A phenylalanine sits on a helix of elongation factor P hydroxylase from Gammaproteobacteria, beside a loop rich in aromatic and acidic side chains. That surface is the target for a helical minibinder of 70 residues. All structures here are models, and the effects on binding are estimates that no experiment has tested.

Target sequence: MNARFLEKTFHDVFFSAYNTVLKGGFEEPFYLAQDPQGISQIQYRYDYPSSALHEVSHWCVAGPQRRQQDDFGYWYAEDGRSLEQQKEFEKFEVQPQAYECLLHWSCGMRFDVSVDNLALPDYDASPFRNAVLQRALELIENGIPERVLAYATALYVNHYQAPAASLLSHLRECHENYCR

Starting binder: QSDYDDEMYDLFFDLSPLIREIEKNGGDPEEAEELKKMIKQLADVVDDDDEDAEKVIEKARQLIEKVKSQ

Here is the predicted structure of the unmutated complex.
Amino acid sequence: MNARFLEKTFHDVFFSAYNTVLKGGFEEPFYLAQDPQGISQIQYRYDYPSSALHEVSHWCVAGPQRRQQDDFGYWYAEDGRSLEQQKEFEKFEVQPQAYECLLHWSCGMRFDVSVDNLALPDYDASPFRNAVLQRALELIENGIPERVLAYATALYVNHYQAPAASLLSHLRECHENYCR
Amino acid sequence: QSDYDDEMYDLFFDLSPLIREIEKNGGDPEEAEELKKMIKQLADVVDDDDEDAEKVIEKARQLIEKVKSQ
Repeated sequence: MNARFLEKTFHDVFFSAYNTVLKGGFEEPFYLAQDPQGISQIQYRYDYPSSALHEVSHWCVAGPQRRQQDDFGYWYAEDGRSLEQQKEFEKFEVQPQAYECLLHWSCGMRFDVSVDNLALPDYDASPFRNAVLQRALELIENGIPERVLAYATALYVNHYQAPAASLLSHLRECHENYCR
Repeated sequence: QSDYDDEMYDLFFDLSPLIREIEKNGGDPEEAEELKKMIKQLADVVDDDDEDAEKVIEKARQLIEKVKSQ
């Protein structure tokens, strides 16, 4: 997967309505609410497609007021979380990572959940993964929010050269294959 | 029912950077602890969409405003 494809598709879908760009080349992810030109930037790490979709997914969760503020998805503990803190963090990561799951599958990328906690090397991510996959299925069956659906549709149409109407059946098949 | 879930995600992700800013800049540790307790309260009700969740949401809004005004 090419990160420039993700950027171009993002801009085609969102630039006119949200004044927002997806931009790589950064050491660390960041949301910049307003650059010197008045444009919002979703900044992702280097040229990594998974970093780009991770940041877009958090942007898709963010409401209008949060999108006017810098850096809206950052956990407060510098390098790790206690077990209790990790469980708290995961309750709020289920939805954005479910969005990420759908976006990955819309453009042929594999998906697994991000725990990203060096303080817990033996952590069993299975309950979190199951919660994320369950939420992804609920979205597929009951309705995908507008920004996620618009981007997933555009990614799918552009990547697979397929009709927009076949997106949901494609996502169902990906979910079934993952959960086999 | 997902209305409360959406706002709880916004509040959680608004609270986290405030805590980090306070701790990195040598701010008031009691303020940082108050914010951490708020995150725990939000996590405790994130799966609920009743009056208790609404009260926790309003408390979180007020705390964020208080911290940002100081």

The phenylalanine is the target's F92, and the binder surrounds it with Y9, F12, A43 and V46. From the binder's first helix, D10 and F13 meet target R66. From its second, K36 and I39 rest on target Y76, while K40 forms a salt bridge with target E84. Each variant is made from the current lead, the best design so far, and compared with it. Edits carry forward only when a variant takes the lead.

D to N at position 6 and P to R at position 17 give a far better predicted binder, which becomes the current lead. The proline had no steady partner, whereas R17 hydrogen-bonds to the backbone of target D70. Position 6 only grazes the target before and after. Removing a proline may also steady the helix, though the two edits' effects cannot be separated.

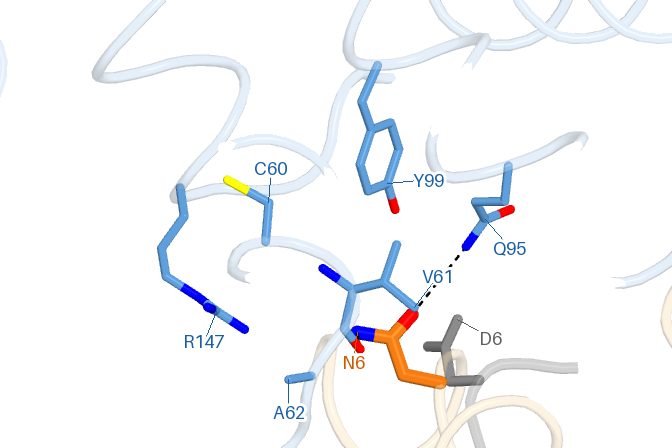
D to N at position 6 near target V61, Q95 and R147, with the old side chain gray, the new one orange and target residues blue. Dashes in these pictures mark polar contacts in a single prediction; only those that persist from model to model count as bonds in the text.

With Y to R at position 9 and D to Y at position 47, the modelled interface deteriorates sharply. R9 keeps the tyrosine's contacts with target V61, F92 and Q95 and adds a hydrogen bond to the F92 backbone. Y47 newly reaches target K91 and V94, while binder A43 loses its packing against K91. These contacts do not explain so large a setback.

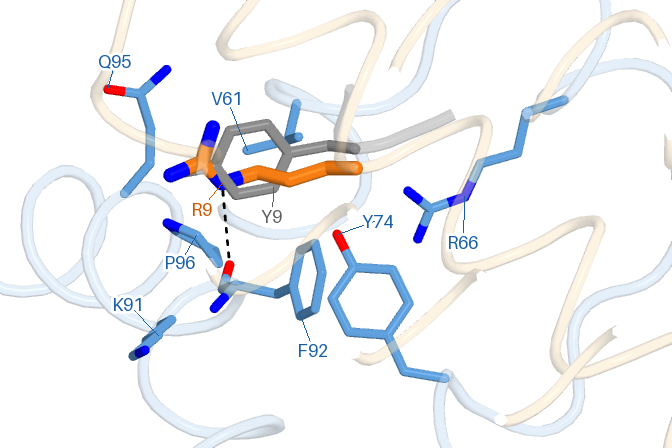
Y to R at position 9, among target V61, F92 and Q95.

R to L at position 17 and R to Y at position 20 leave predicted binding about the same. The arginines' hydrogen bonds to the target backbone at D70 and W75 give way to packing against W75, with Y20 also reaching target E78. Binder I19 and K36 leave target Y76, so gains and losses may cancel.

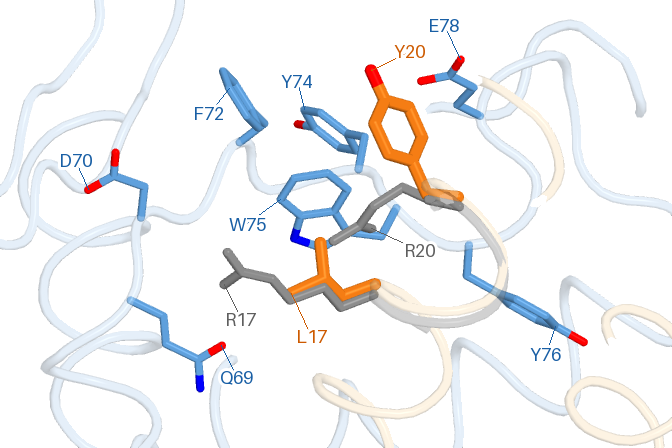
R to L at position 17 and R to Y at position 20, near target D70, W75 and E78.

A variant with F to I at position 13 and I to V at position 39 is expected to be a weaker binder. I13 keeps target R66 but loses D71, and binder D10 loses its hydrogen bond to target G63. V39 still meets target Y76 and adds W75, which hints that the trouble lies on the first helix.

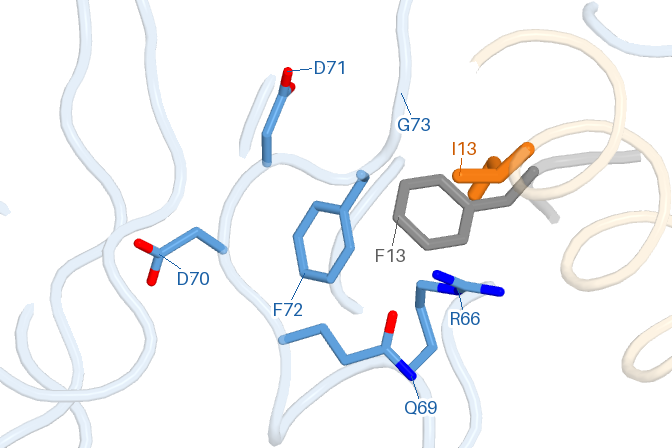
F to I at position 13, beside target R66 and D71.

Y to H at position 9 with F to E at position 13 makes a poorer predicted binder. H9 retains the tyrosine's partners and hydrogen-bonds to the backbone of target F92. E13 forms a salt bridge with target R66, but puts a negative charge near D71, where the phenylalanine used to pack. That repulsion, and the lost bond from binder R17 to target D70, may outweigh the gains.

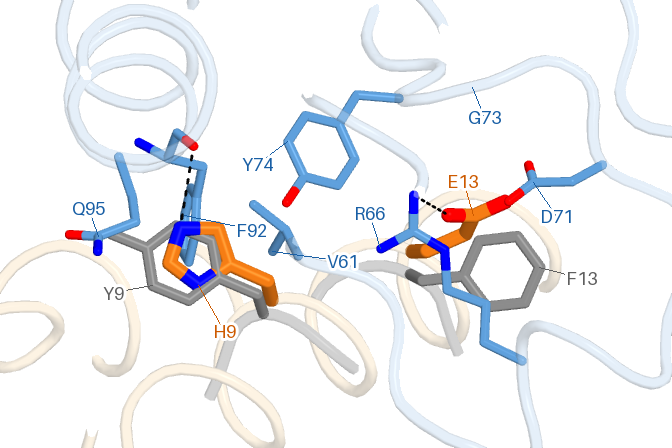
Y to H at position 9 and F to E at position 13, with target R66, D71 and F92.

After K to E at position 40 and V to N at position 46, the modelled interface deteriorates greatly. Reversing the charge removes the salt bridge to target E84 and sets an acid beside E88. The polar N46 also gives up the valine's packing against target K91 and F92. Either loss could contribute.

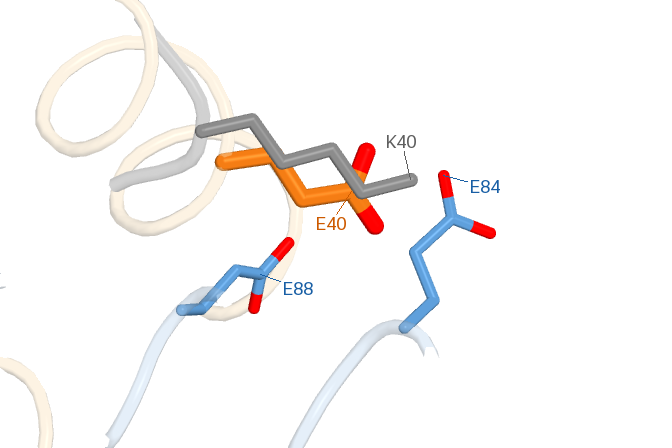
K to E at position 40, facing target E84 and E88.

Pairing R to I at position 17 with K to E at position 40 yields a poorer predicted binder. I17 loses the hydrogen bond to target D70 and finds no lasting replacement, while E40 again trades a salt bridge for a place near target E88. Both variants carrying E40 fall behind, suggesting that this acidic patch prefers lysine, although neither tests the edit alone.

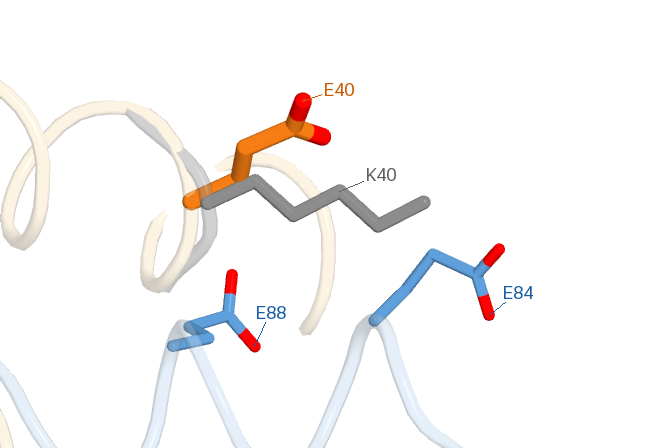
K to E at position 40, with the target's glutamates E84 and E88.

The modelled interface is about as good as before with R to W at position 20 and V to D at position 46. In place of the arginine's backbone bond, W20 lies against target F72 and W75 and hydrogen-bonds to E78. D46 lets go of target K91 and F92. Either the new ring compensates, or the valine's packing matters little.

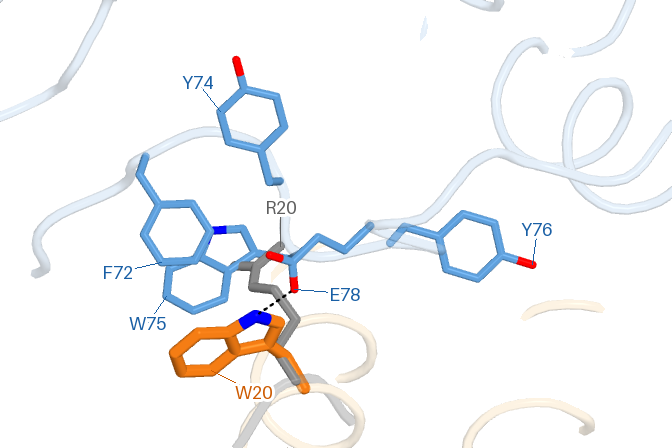
R to W at position 20, near target F72, W75 and E78.

F to N at position 13 and K to Y at position 36 produce a far poorer predicted binder. N13 touches target R66 but no longer D71, and position 36 switches from target Y76 to Q85. Binder I19 and I39 lose Y76 as well, and R20 loses its bond to target W75. A looser hold on this whole loop is a plausible cause.

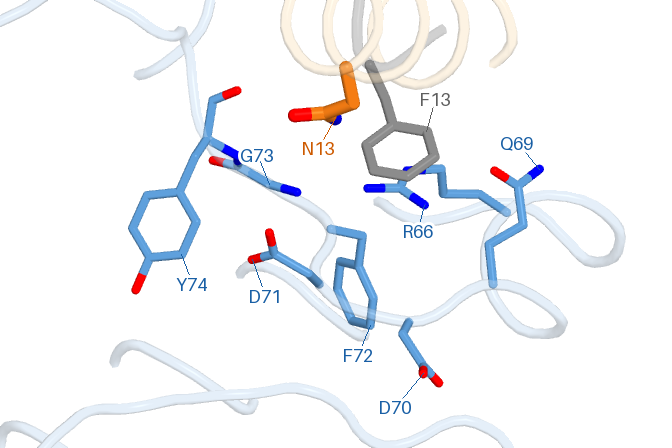
F to N at position 13, alongside target R66, D71 and F72.

With Y to H at position 9 and R to Y at position 20, the modelled interface improves, and both edits enter the current lead. H9 adds a hydrogen bond to the backbone of target F92 while keeping the tyrosine's packing. Y20 exchanges a backbone bond for contact with target F72, W75 and E78, placing a ring among rings. Each edit has appeared before without an overall gain, so its companion seems to matter.

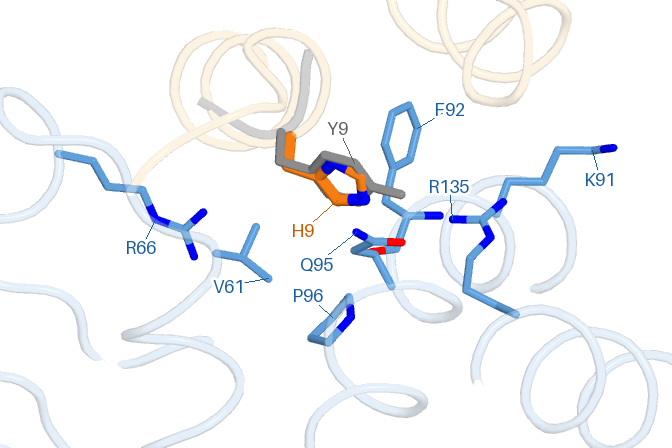
Y to H at position 9, among target V61, F92 and Q95.

A design carrying Y to Q at position 20 and L to Y at position 42 is expected to be a much weaker binder. Q20 leaves target F72, W75 and E78 for Y76, while Y42 meets target F92 just as the leucine did. Lost aromatic packing is a reasonable suspect, though the extra bulk at position 42 could also count.

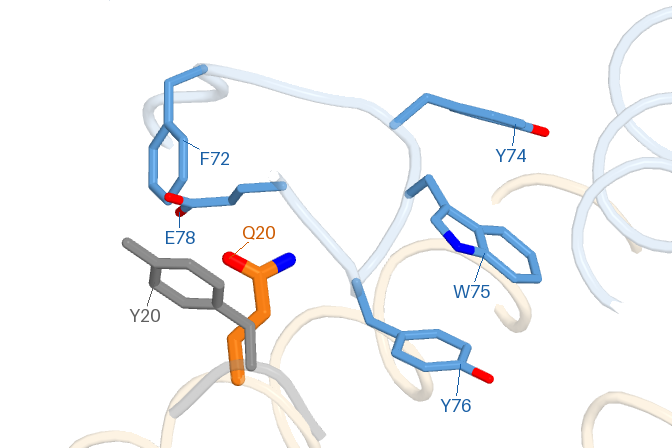
Y to Q at position 20, near target F72, W75 and Y76.

H to F at position 9 and R to H at position 17 make the modelled interface deteriorate markedly. F9 has the same packing partners, but its side chain cannot hydrogen-bond to the backbone of target F92. The shorter H17 only skims the loop where arginine bonded to target Q69 and D70 and leaned on W75. Losing polar anchors at both positions probably hurts.

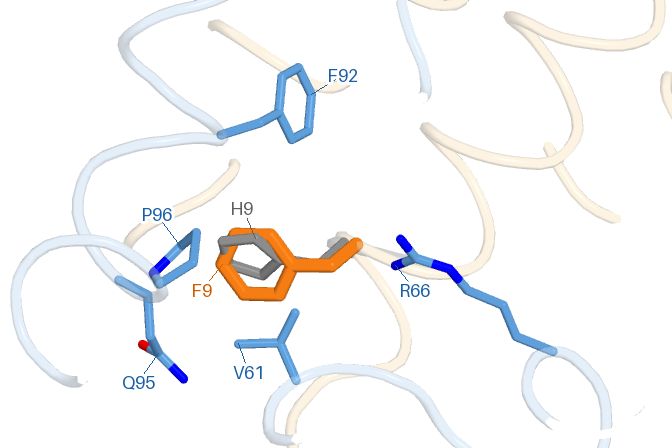
H to F at position 9, beside target V61, F92 and Q95.

Predicted binding holds roughly level after Q to S at position 1 and F to V at position 13. The first residue has little to do with the target in either form. V13 keeps target R66 and gives up D71 and W75. A ring therefore seems dispensable here, and the contacts do not clearly say why this variant fares better than the earlier one with isoleucine.

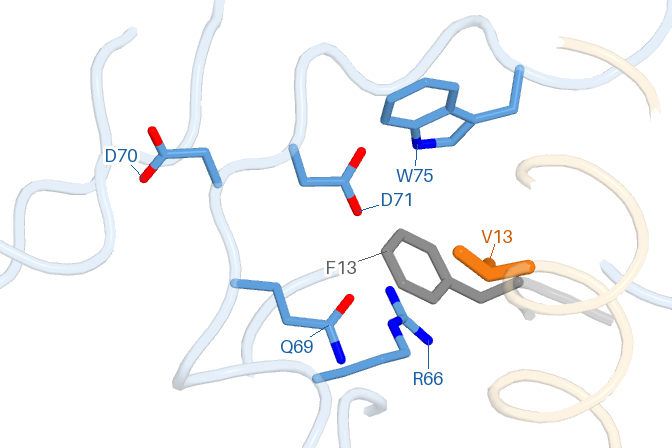
F to V at position 13, with target R66, D71 and W75.

I to V at position 39 together with L to Q at position 42 gives an about equally good predicted binder. V39 stays against target Y76 and Q42 against target F92, like the residues they replace. These positions appear to accept a smaller and a more polar side chain, respectively, although new hydrogen bonds from binder N6 to target V61 and Q95 could mask a cost.

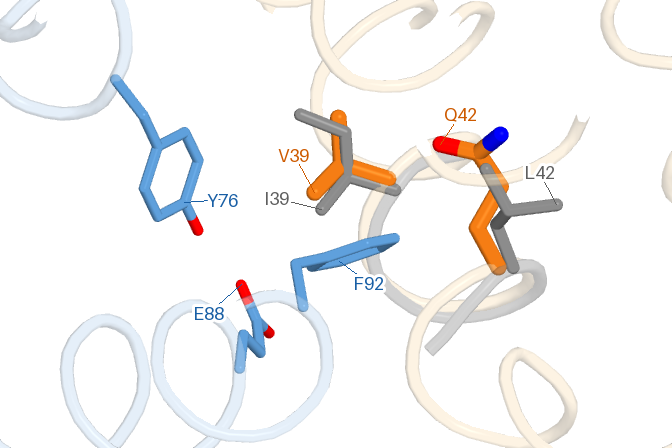
I to V at position 39 and L to Q at position 42, near target Y76, E88 and F92.

The variant with D to A at position 5 and N to I at position 6 is expected to be a stronger binder, and it becomes the current lead. A5 settles against target Q95, whereas the aspartate only brushed Y99 and P145. I6 makes glancing contacts around target V61, where the asparagine had no steady ones. The new packing and alanine's preference for helices may help, even as binder D3 loses its bonds to target Y18, R67 and R147.

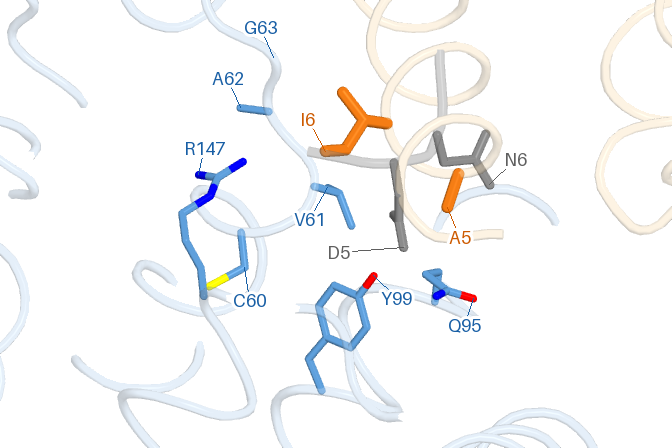
D to A at position 5 and N to I at position 6 near target V61, Q95 and R147, with the old binder laid onto the new pose.

I to N at position 6 and F to V at position 13 bring no real change in predicted binding. N6 now fits against target V61 and hydrogen-bonds to Q95 and Y99, while V13 again keeps only target R66. Binder H9 swaps its bond to the F92 backbone for one to R66, so the interface seems to rearrange without a net gain.

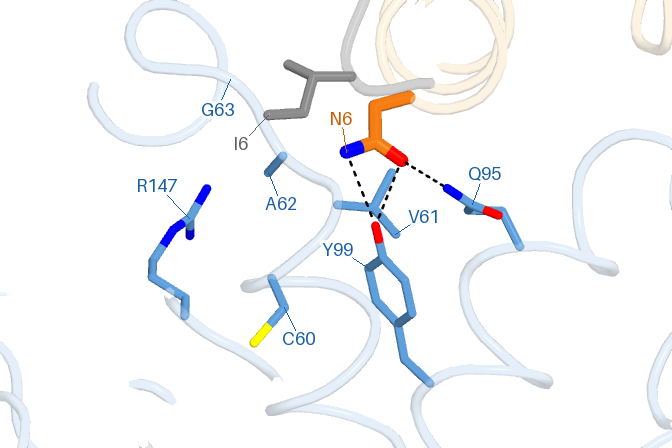
I to N at position 6, among target V61, Q95 and Y99.

With S to W at position 2 and I to N at position 6, the modelled interface is about unchanged in quality. The serine scarcely reached target P145, and the tryptophan finds no stable partner. N6 again bonds to target Q95 and Y99, as binder H9 shifts its hydrogen bonding to target R66 and E93. Since restoring asparagine costs little in both variants, A5 is the likelier source of the earlier gain.

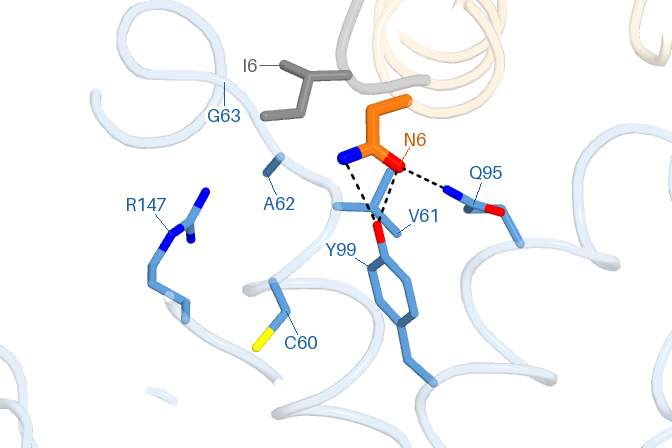
I to N at position 6, beside target V61, Y99 and R147.

The best design overall is the one that introduced A5 and I6, and it also carries H9, R17 and Y20. It is a far better predicted binder than the start, and its interface is modelled with confidence.

Final binder: QSDYAIEMHDLFFDLSRLIYEIEKNGGDPEEAEELKKMIKQLADVVDDDDEDAEKVIEKARQLIEKVKSQ

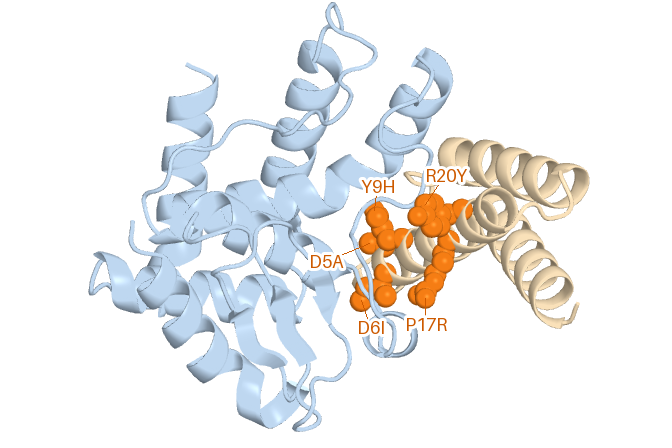
The whole final complex, with the target pale blue, the binder pale orange and side chains that differ from the start as orange spheres.

The predictions favor a binder that packs around target F92 while holding the loop around W75 and Y76. On the F92 side, binder F12, L42, A43 and V46 supply nonpolar surface, and a small A5 meets target Q95. Histidine suits position 9, where it can both pack and hydrogen-bond. Along the loop, the favored pair is a long hydrogen-bond donor, R17, and an aromatic ring, Y20, with S16 and I39 against target Y76. Binder D10 and F13 cover target R66, and a positive K40 faces target E84 and E88.

The models tolerate valine at positions 13 and 39, glutamine at 42 and asparagine at 6. They argue against an acid at position 40, glutamate or asparagine at 13, and arginine or phenylalanine at 9. Isoleucine at 13, histidine or isoleucine at 17, glutamine at 20 and tyrosine at 36, 42 or 47 also appear only in poorer predicted binders. Because every edit comes with a companion, each of these preferences remains an inference.